User: The target is subunit IIB of a PTS sugar transporter from Mediterraneibacter, and the binder is an antibody Fv.

Target: MQGRPVKILIACGSGIATSTLAAQGVREICEERGIEAVIQKSNMSEVMSKASQVDIVFTTNMYREELPVPLMSVTALITGIGEEAVKKKCGDLLEEVASKI

Starting binder: VH: DVQLQESGPSLVKPSQTLSLTCSVTGDSIILGLLSWIRKFPGNRLEYMGYVLSPERKGYNPSLKSRISITRDTSKNQYYLDLNSVTTEDTATYYCANLEYGYWGQGTLVTVSA VL: DIVLTQSPATLSVTPGNSVSLSCRASQSVRDDLHWYQQKSHESPRLLIKAASTLLSGIPSRFSGSGSGTDFTLSINSVETEDFGMYFCQQSYTVNFTFGGGTKLEIK

Folding the sequences together gives this model.
Amino acid sequence: MQGRPVKILIACGSGIATSTLAAQGVREICEERGIEAVIQKSNMSEVMSKASQVDIVFTTNMYREELPVPLMSVTALITGIGEEAVKKKCGDLLEEVASKI
Amino acid sequence: DVQLQESGPSLVKPSQTLSLTCSVTGDSIILGLLSWIRKFPGNRLEYMGYVLSPERKGYNPSLKSRISITRDTSKNQYYLDLNSVTTEDTATYYCANLEYGYWGQGTLVTVSA
Amino acid sequence: DIVLTQSPATLSVTPGNSVSLSCRASQSVRDDLHWYQQKSHESPRLLIKAASTLLSGIPSRFSGSGSGTDFTLSINSVETEDFGMYFCQQSYTVNFTFGGGTKLEIK
């Protein structure tokens, strides 16, 4: 059993709706895996300043900076291209992060 | 620069299918979310649904049994089909890319015998 | 569905005066609240995204504030071109919803 919910940051570009779809996809993965999570959304410019306050960052844009926490692209959850592979990778990473808190 | 334009019939009889086309022009790449929204008499806006890619679509639960939203990327066109219309479906229909606030001009569709 | 309640329904103002328009959500939408203007015979125009971010090309007399459930659109020194309908819209959940609108009209 997790000690606490996993803190997740979803970072997207300037669009209004894409972050909502990405967050929904990640939430579904957490539910399928039995992972408790708290999801926070941000724009890409806030990623570095917020990364130290979360356990994992997911993005829908290219992000090249190193972060103090795991970082993964979930663009496939929006496009549907390669979605099954990204869902598996995302879920496995979330399980790993959850085991360490 | 991107422009969206709705087209289709302005008058549809009850029980028929309302079919509209949204044409996208300008230097558009995949725009992401394309939505249909309608405005009823009295200025109430209702989100109808979206298509993100050929496999990713979502519909307003109140319309789910009657609505289909599709796209043809080779023509830069998106389509709305609303089955079994009634006079309550009379509205101005918009296609929009809500990601960046691009809206078509809207097309008034009247459903009447 | 998340219900957005806008008030007042109609707001009469003399050009040069300032106004505030309210949008209240039935549950928290965090910052996922956006403001549109729609003038007669035109399509909606996005003014403000994410509660407070003014879009490029929108006059600086427009501003947005709020978070969670209570949001405000403010217009300093209303100009004659500002009259029309104003709508809020949430994108916190996929079934996006709009407020009922506030009509801004000349006093």
């Amino acid at each position: 059993m997790q000690g606490r919910p996993v803190k997740i940051l979803i970072a997207c570009g300037s669009g209004i709706a894409t972050s909502t779809l990405a967050a929904q996809g990640v939430r579904e993965i957490c539910e399928e895996r039995g992972i408790e999570a708290v999801i926070q959304k941000s724009n890409m410019s806030e990623v570095m300043s917020k990364a130290s306050q979360v356990d994992i960052v997911f993005t829908t844009n290219m992000y090249r900076e190193e972060l103090p926490v795991p970082l993964m692209s979930v663009t496939a959850l929006i496009t549907g291209i390669g979605e099954e592979a990204v869902k598996k990778k995302c879920g496995d990473l979330l399980e790993e992060v959850a085991s360490k808190i | 620069d991107v422009q969206l334009q709705e087209s289709g019939p302005s008058l549809v009889k009850p029980s028929q299918t309302l079919s509209l086309t949204c044409s996208v022009t300008g230097d558009s790449i995949i725009l992401g979310l394309l939505s249909w929204i309608r405005k009823f008499p009295g200025n109430r806006l209702e989100y109808m649904g979206y298509v993100l890619s050929p496999e990713r679509k979502g519909y307003n639960p109140s319309l789910k049994s009657r609505i289909s939203i599709t796209r043809d990327t080779s023509k830069n066109q998106y389509y709305l089909d609303l089955n079994s219309v009634t006079t309550e479906d009379t509205a101005t229909y918009y296609c929009a890319n809500l990601e960046y606030g691009y809206w078509g001009q809207g097309t008034l569709v009247t459903v009447s015998a | 569905d998340i219900v957005l309640t806008q008030s007042p329904a109609t707001l009469s103002v003399t050009p040069g005066n300032s106004v505030s328009l309210s949008c209240r959500a039935s549950q928290s939408v965090r910052d996922d609240l956006h403001w549109y203007q729609q003038k007669s015979h035109e399509s909606p125009r996005l003014l403000i995204k994410a509660a407070s971010t003014l879009l490029s090309g929108i006059p600086s007399r427009f501003s947005g504030s709020g978070s969670g459930t209570d949001f405000t659109l403010s217009i300093n020194s209303v100009e004659t071109e500002d009259f029309g309908m104003y709508f809020c819209q949430q994108s916190y959940t996929v079934n996006f919803t709009f407020g009922g609108g506030t009509k801004l009209e000349i006093k």

Where is the site?

Advisor: It spans the loop and helix from Ser14 to Leu21, Lys41 on a strand, and helical Leu77 to Thr79. All structures and binding outcomes here are computed predictions, not measurements. Numbering is sequential along each chain; H: and L: mark the antibody's heavy and light chains, and target residues have no prefix.

User: H:Leu33 to Arg with L:Ser91 to Gly: keep or toss?

Advisor: Toss; predicted binding is far worse. In the reference, the best design so far, H:Leu33 touches Ala17, and L:Ser91 in CDR-L3 hydrogen-bonds with Thr20 and the Ile16 backbone. The variant has no reliable pose, so blaming the added charge or the lost hydroxyl is guesswork.

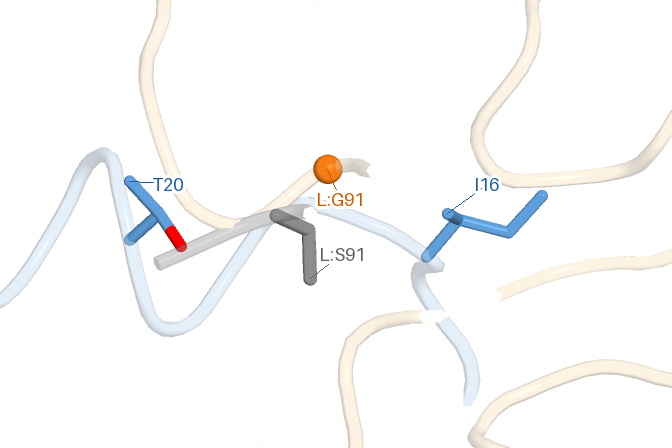
L:Ser91 to Gly near Ile16 and Thr20, with the old side chain gray, the new orange and the target blue. Only one of the repeated predictions is pictured each time, with dashes for its possible hydrogen bonds; only those that persist from model to model count as bonds in the text.

User: Following L:Val29 to Ile, how does binding compare?

Advisor: It is predicted to be comparable, so the reference stays. Neither side chain at this CDR-L1 position steadily contacts the target.

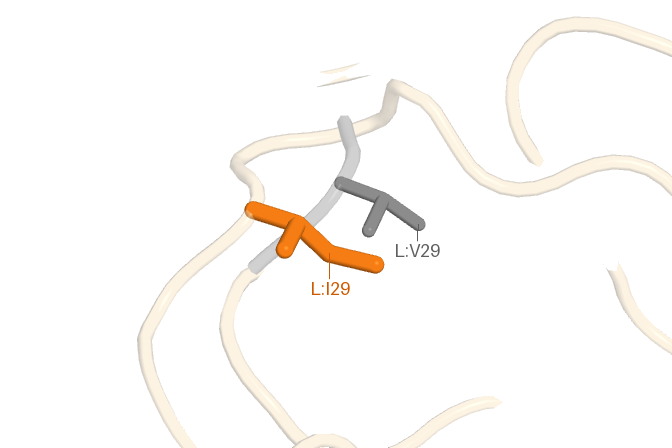
L:Val29 to Ile, with no target residue close enough to draw.

User: Is the binder worse after H:Tyr50 to Trp and L:Ser91 to Tyr?

Advisor: Yes, it is predicted to bind worse. H:Trp50 still meets Leu21, while L:Tyr91 rests against Ile16 instead of hydrogen-bonding to it. Heavy-chain bonds to the Ala17 and Thr79 backbones also disappear, perhaps because the larger rings shift the fit.

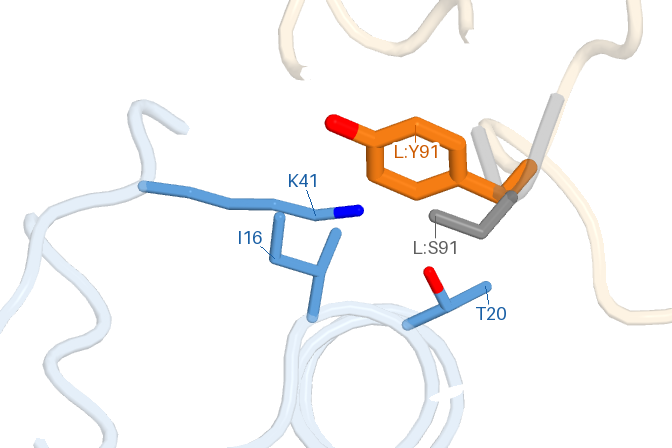
L:Ser91 to Tyr beside Ile16, Thr20 and Lys41.

User: True or false: H:Tyr100 to Thr costs binding.

Advisor: False; predicted binding is retained, and the reference stands. This CDR-H3 tyrosine only grazes Ser14 and Gly15, and threonine makes no lasting contact, so the ring seems dispensable.

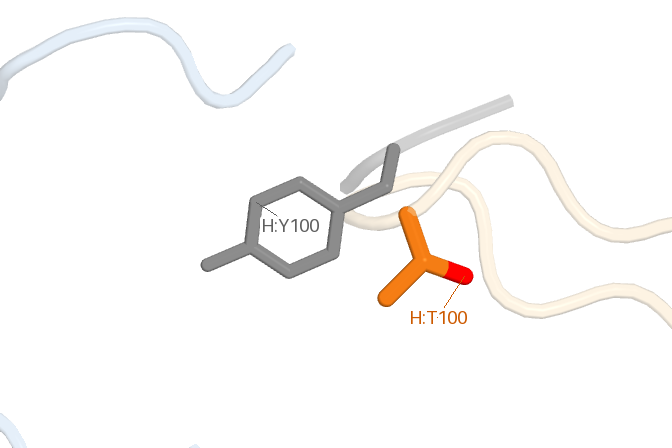
H:Tyr100 to Thr, with the old binder overlaid on the new pose and no target residue in range.

User: H:Leu98 to Phe: keep or toss?

Advisor: Either; predicted binding is about the same, so leucine stays. Both residues merely brush Ile16 from CDR-H3, and the ring finds no extra packing.

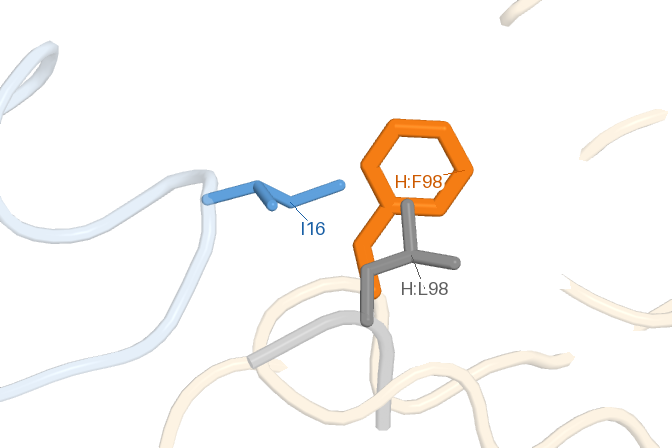
H:Leu98 to Phe near Ile16.

User: How does a variant with L:Arg30 to Asn and L:Lys49 to His compare?

Advisor: It is predicted to bind worse. Framework L:Lys49 hydrogen-bonds to the Ser14 backbone and lies against Ile16; the shorter histidine only touches Ser14. That probably matters more than losing L:Arg30's faint contact with Gln40, though neither mutation is tested alone.

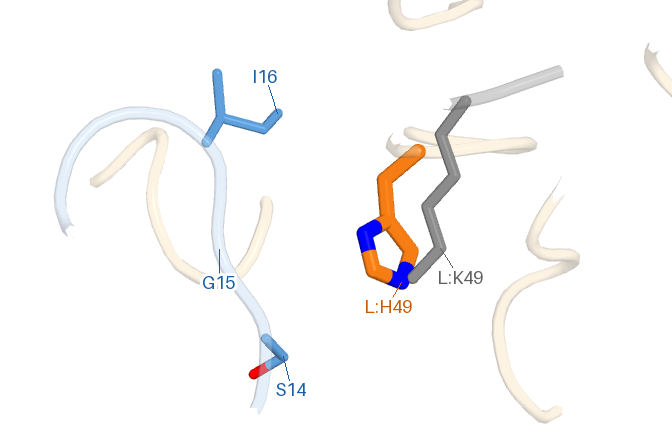
L:Lys49 to His beside Ser14, Gly15 and Ile16.

User: Do L:Asp32 to Ser and L:Phe96 to Leu make a worse binder?

Advisor: Yes, in the prediction. Uncharged serine gives up the salt bridge to Lys41, and leucine loses the ring's contact with Ala17. Either loss could be responsible.

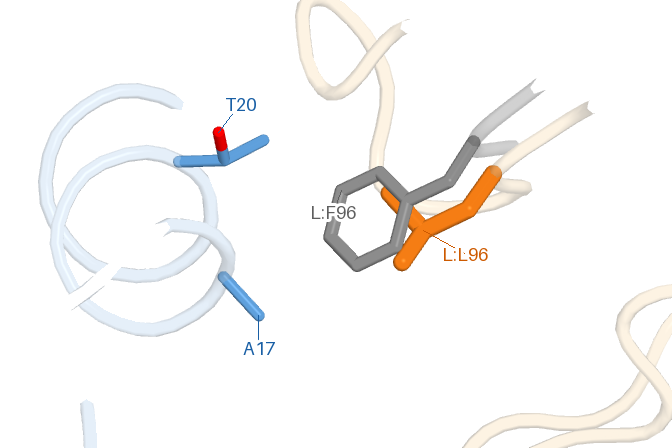
L:Phe96 to Leu near Ala17 and Thr20.

User: True or false: L:Lys49 to Arg with L:Ser91 to Gln costs binding.

Advisor: True; the predicted loss is large. Both mutations enlarge residues that hydrogen-bond to the backbone around Ser14 and Ile16. Crowding is plausible, but no trustworthy pose emerges to show it.

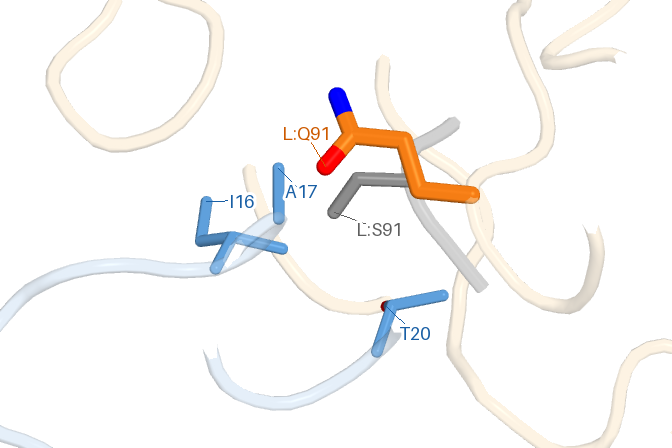
L:Ser91 to Gln near Ile16, Ala17 and Thr20.

User: H:Ser53 to Pro with L:Asp32 to Tyr: keep or toss?

Advisor: Either; predicted binding holds level, and the reference remains. In CDR-H2, proline trades a hydrogen bond to the Thr79 backbone for packing. L:Tyr32 replaces the salt bridge by leaning on Lys41 and hydrogen-bonding to Ser19, which may compensate.

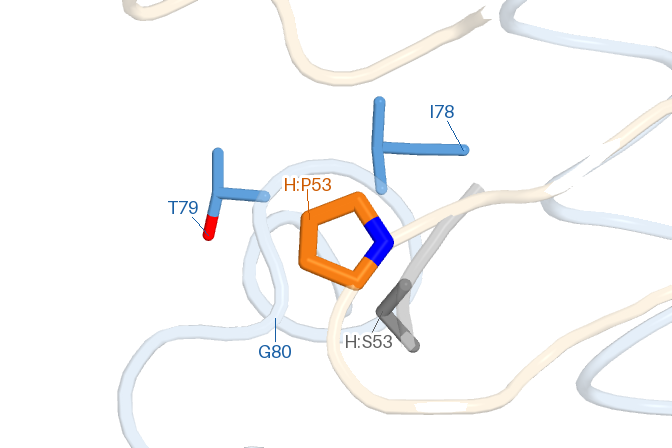
H:Ser53 to Pro near Ile78, Thr79 and Gly80, with the old binder overlaid on the new pose.

User: Following H:Tyr100 to Asn and L:Phe96 to Met, how does the binder compare?

Advisor: It is predicted to bind comparably, so neither is adopted. H:Asn100 stays peripheral, skimming Ser14. Flexible, nonpolar methionine preserves the Ala17 contact that leucine loses, suggesting reach matters more than aromaticity.

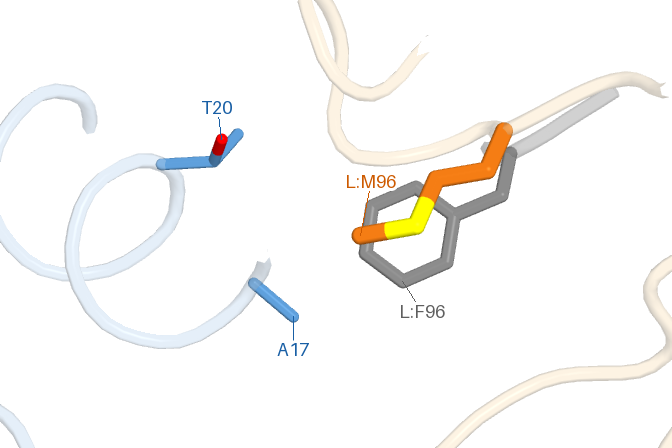
L:Phe96 to Met beside Ala17 and Thr20.

User: Is it worse after H:Ser53 to Phe and L:Ser91 to Gln?

Advisor: Yes, predicted binding falls. Two small hydrogen-bonding residues become bulky, and the pose is too uncertain to read. Both variants carrying L:Gln91 fare badly, which casts suspicion on it.

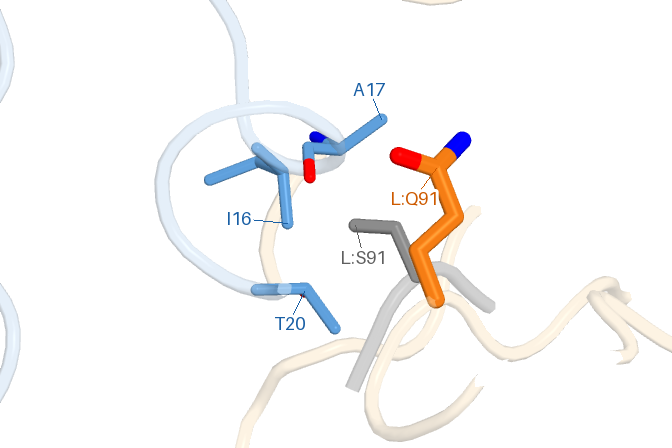
L:Ser91 to Gln, shown with Ile16, Ala17 and Thr20.

User: True or false: H:Ser53 to Thr costs binding.

Advisor: False; predicted binding is about unchanged, and serine stays. The hydrogen bond to Thr79 vanishes while H:Leu33 gains contact with Leu21, so that bond appears expendable.

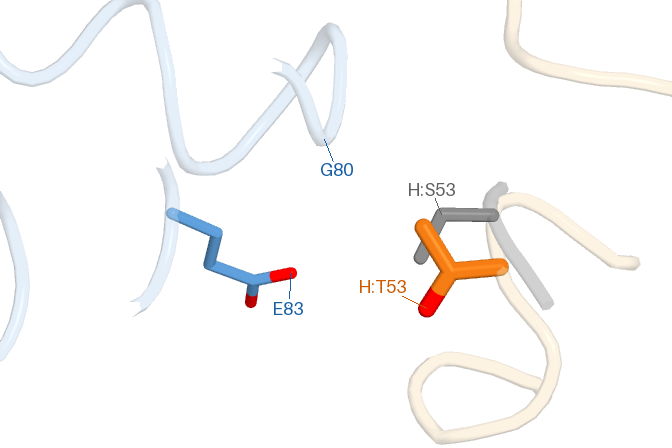
H:Ser53 to Thr near Gly80 and Glu83, with the old binder overlaid on the new pose.

User: H:Glu55 to Ile with L:Val94 to Ile: keep or toss?

Advisor: Keep; predicted binding improves, making this the reference. In CDR-H2, a glutamate with no steady partner becomes an isoleucine against Gly80. In CDR-L3, L:Ile94 reaches Thr20 as well as Leu21. Added nonpolar contact probably helps, though the credit cannot be divided.

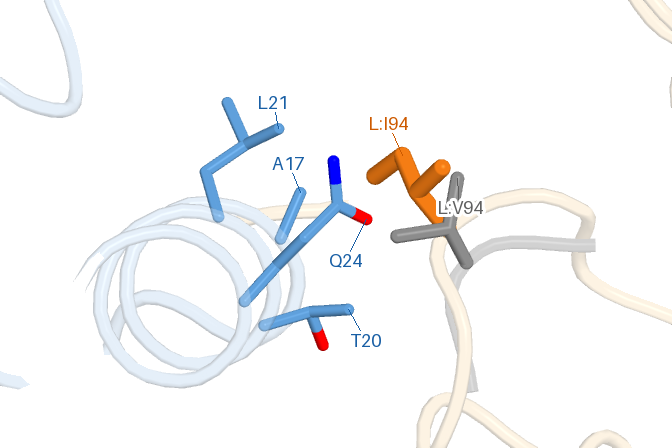
L:Val94 to Ile beside Ala17, Thr20, Leu21 and Gln24.

User: How do H:Leu52 to Arg and L:Ser91 to Asn compare with that?

Advisor: Together they are predicted to bind worse. Yet H:Arg52 adds Thr79 to its Ile78 contact, and L:Asn91 adds hydrogen bonds to Ile16, Thr20 and Lys41. The contacts don't explain the decline.

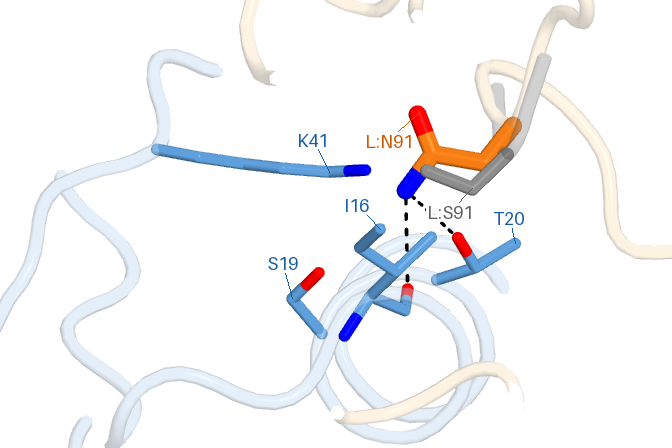
L:Ser91 to Asn among Ile16, Ser19, Thr20 and Lys41.

User: Is the binder worse after H:Glu99 to Asp?

Advisor: No, it is predicted to bind better and becomes the reference. This CDR-H3 residue keeps the same contacts, nestling against Gly15, Ala17 and Thr18 and hydrogen-bonding to the Ile16, Ala17 and Thr18 backbone and Thr18's hydroxyl. Free amides at a helix's start suit a carboxylate, and the shorter side chain may hold it there with less strain.

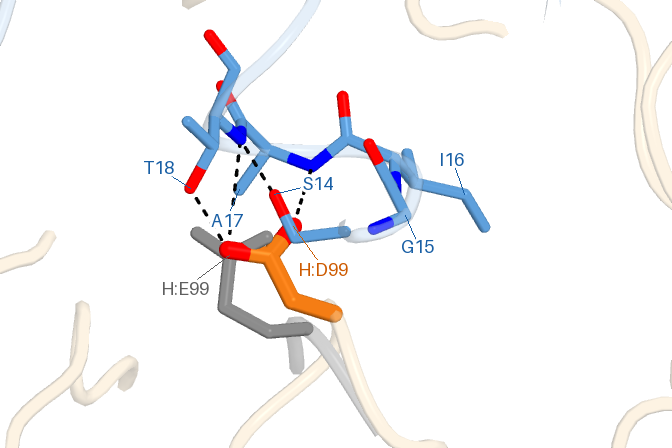
H:Glu99 to Asp beside the stretch from Ser14 to Thr18.

User: True or false: H:Leu52 to Tyr with H:Ser53 to Asn costs binding.

Advisor: False; predicted binding rises, and both are kept. Tyrosine covers Thr79 as well as Ile78, and asparagine hydrogen-bonds to the Thr79 backbone, which the reference's serine hardly reaches. Elsewhere, H:Leu33 meets Thr18 and L:Tyr92 meets Arg27, so the pair may settle the wider interface.

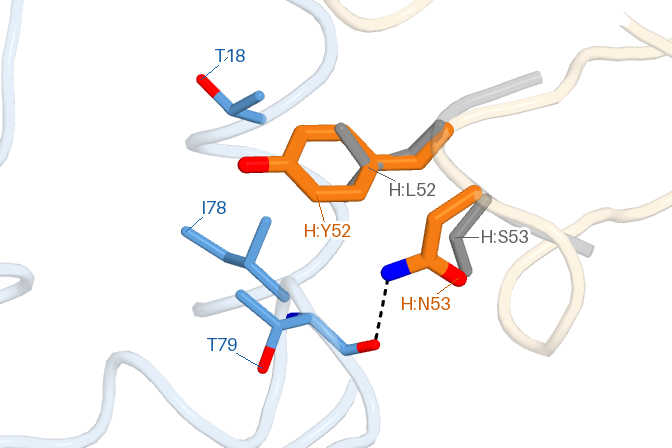
H:Leu52 to Tyr and H:Ser53 to Asn, with Thr18, Ile78 and Thr79.

User: Which design is best overall?

Advisor: That last variant, confidently modelled and predicted to bind far better than the start. It carries H:Tyr52, H:Asn53, H:Ile55, H:Asp99 and L:Ile94.

Final binder: VH: DVQLQESGPSLVKPSQTLSLTCSVTGDSIILGLLSWIRKFPGNRLEYMGYVYNPIRKGYNPSLKSRISITRDTSKNQYYLDLNSVTTEDTATYYCANLDYGYWGQGTLVTVSA VL: DIVLTQSPATLSVTPGNSVSLSCRASQSVRDDLHWYQQKSHESPRLLIKAASTLLSGIPSRFSGSGSGTDFTLSINSVETEDFGMYFCQQSYTINFTFGGGTKLEIK

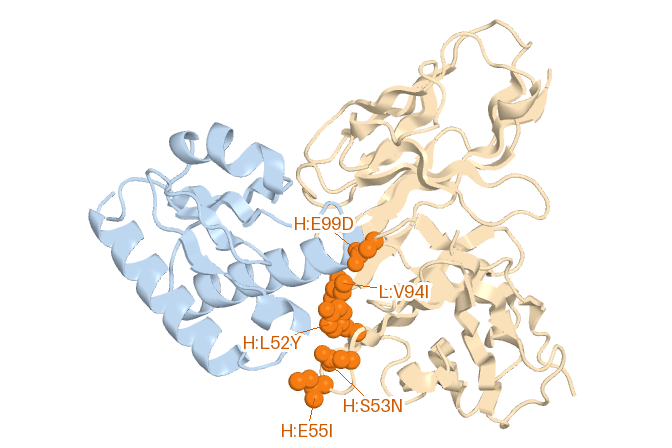
The final complex, with the target pale blue, the binder pale orange and mutated side chains as orange spheres.

User: What does this target want from a binder?

Advisor: The predictions favor a short acid, H:Asp99, at the start of the Ile16 helix, with L:Lys49 reaching Ser14 and L:Asp32 facing Lys41, though tyrosine appears tolerable there. They favor hydrophobic side chains at H:33, H:50, L:94 and L:96 around Ala17, Thr20 and Leu21. Along Ile78 to Ile81, they favor an aromatic H:Tyr52, a hydrogen-bonding H:Asn53 and a nonpolar H:Ile55.

They argue against replacing small L:Ser91 or L:Lys49, and against arginine at H:33 or H:52, although each of those mutations comes paired with another. The substitutions at peripheral L:29, H:98 and H:100 bring no predicted gain.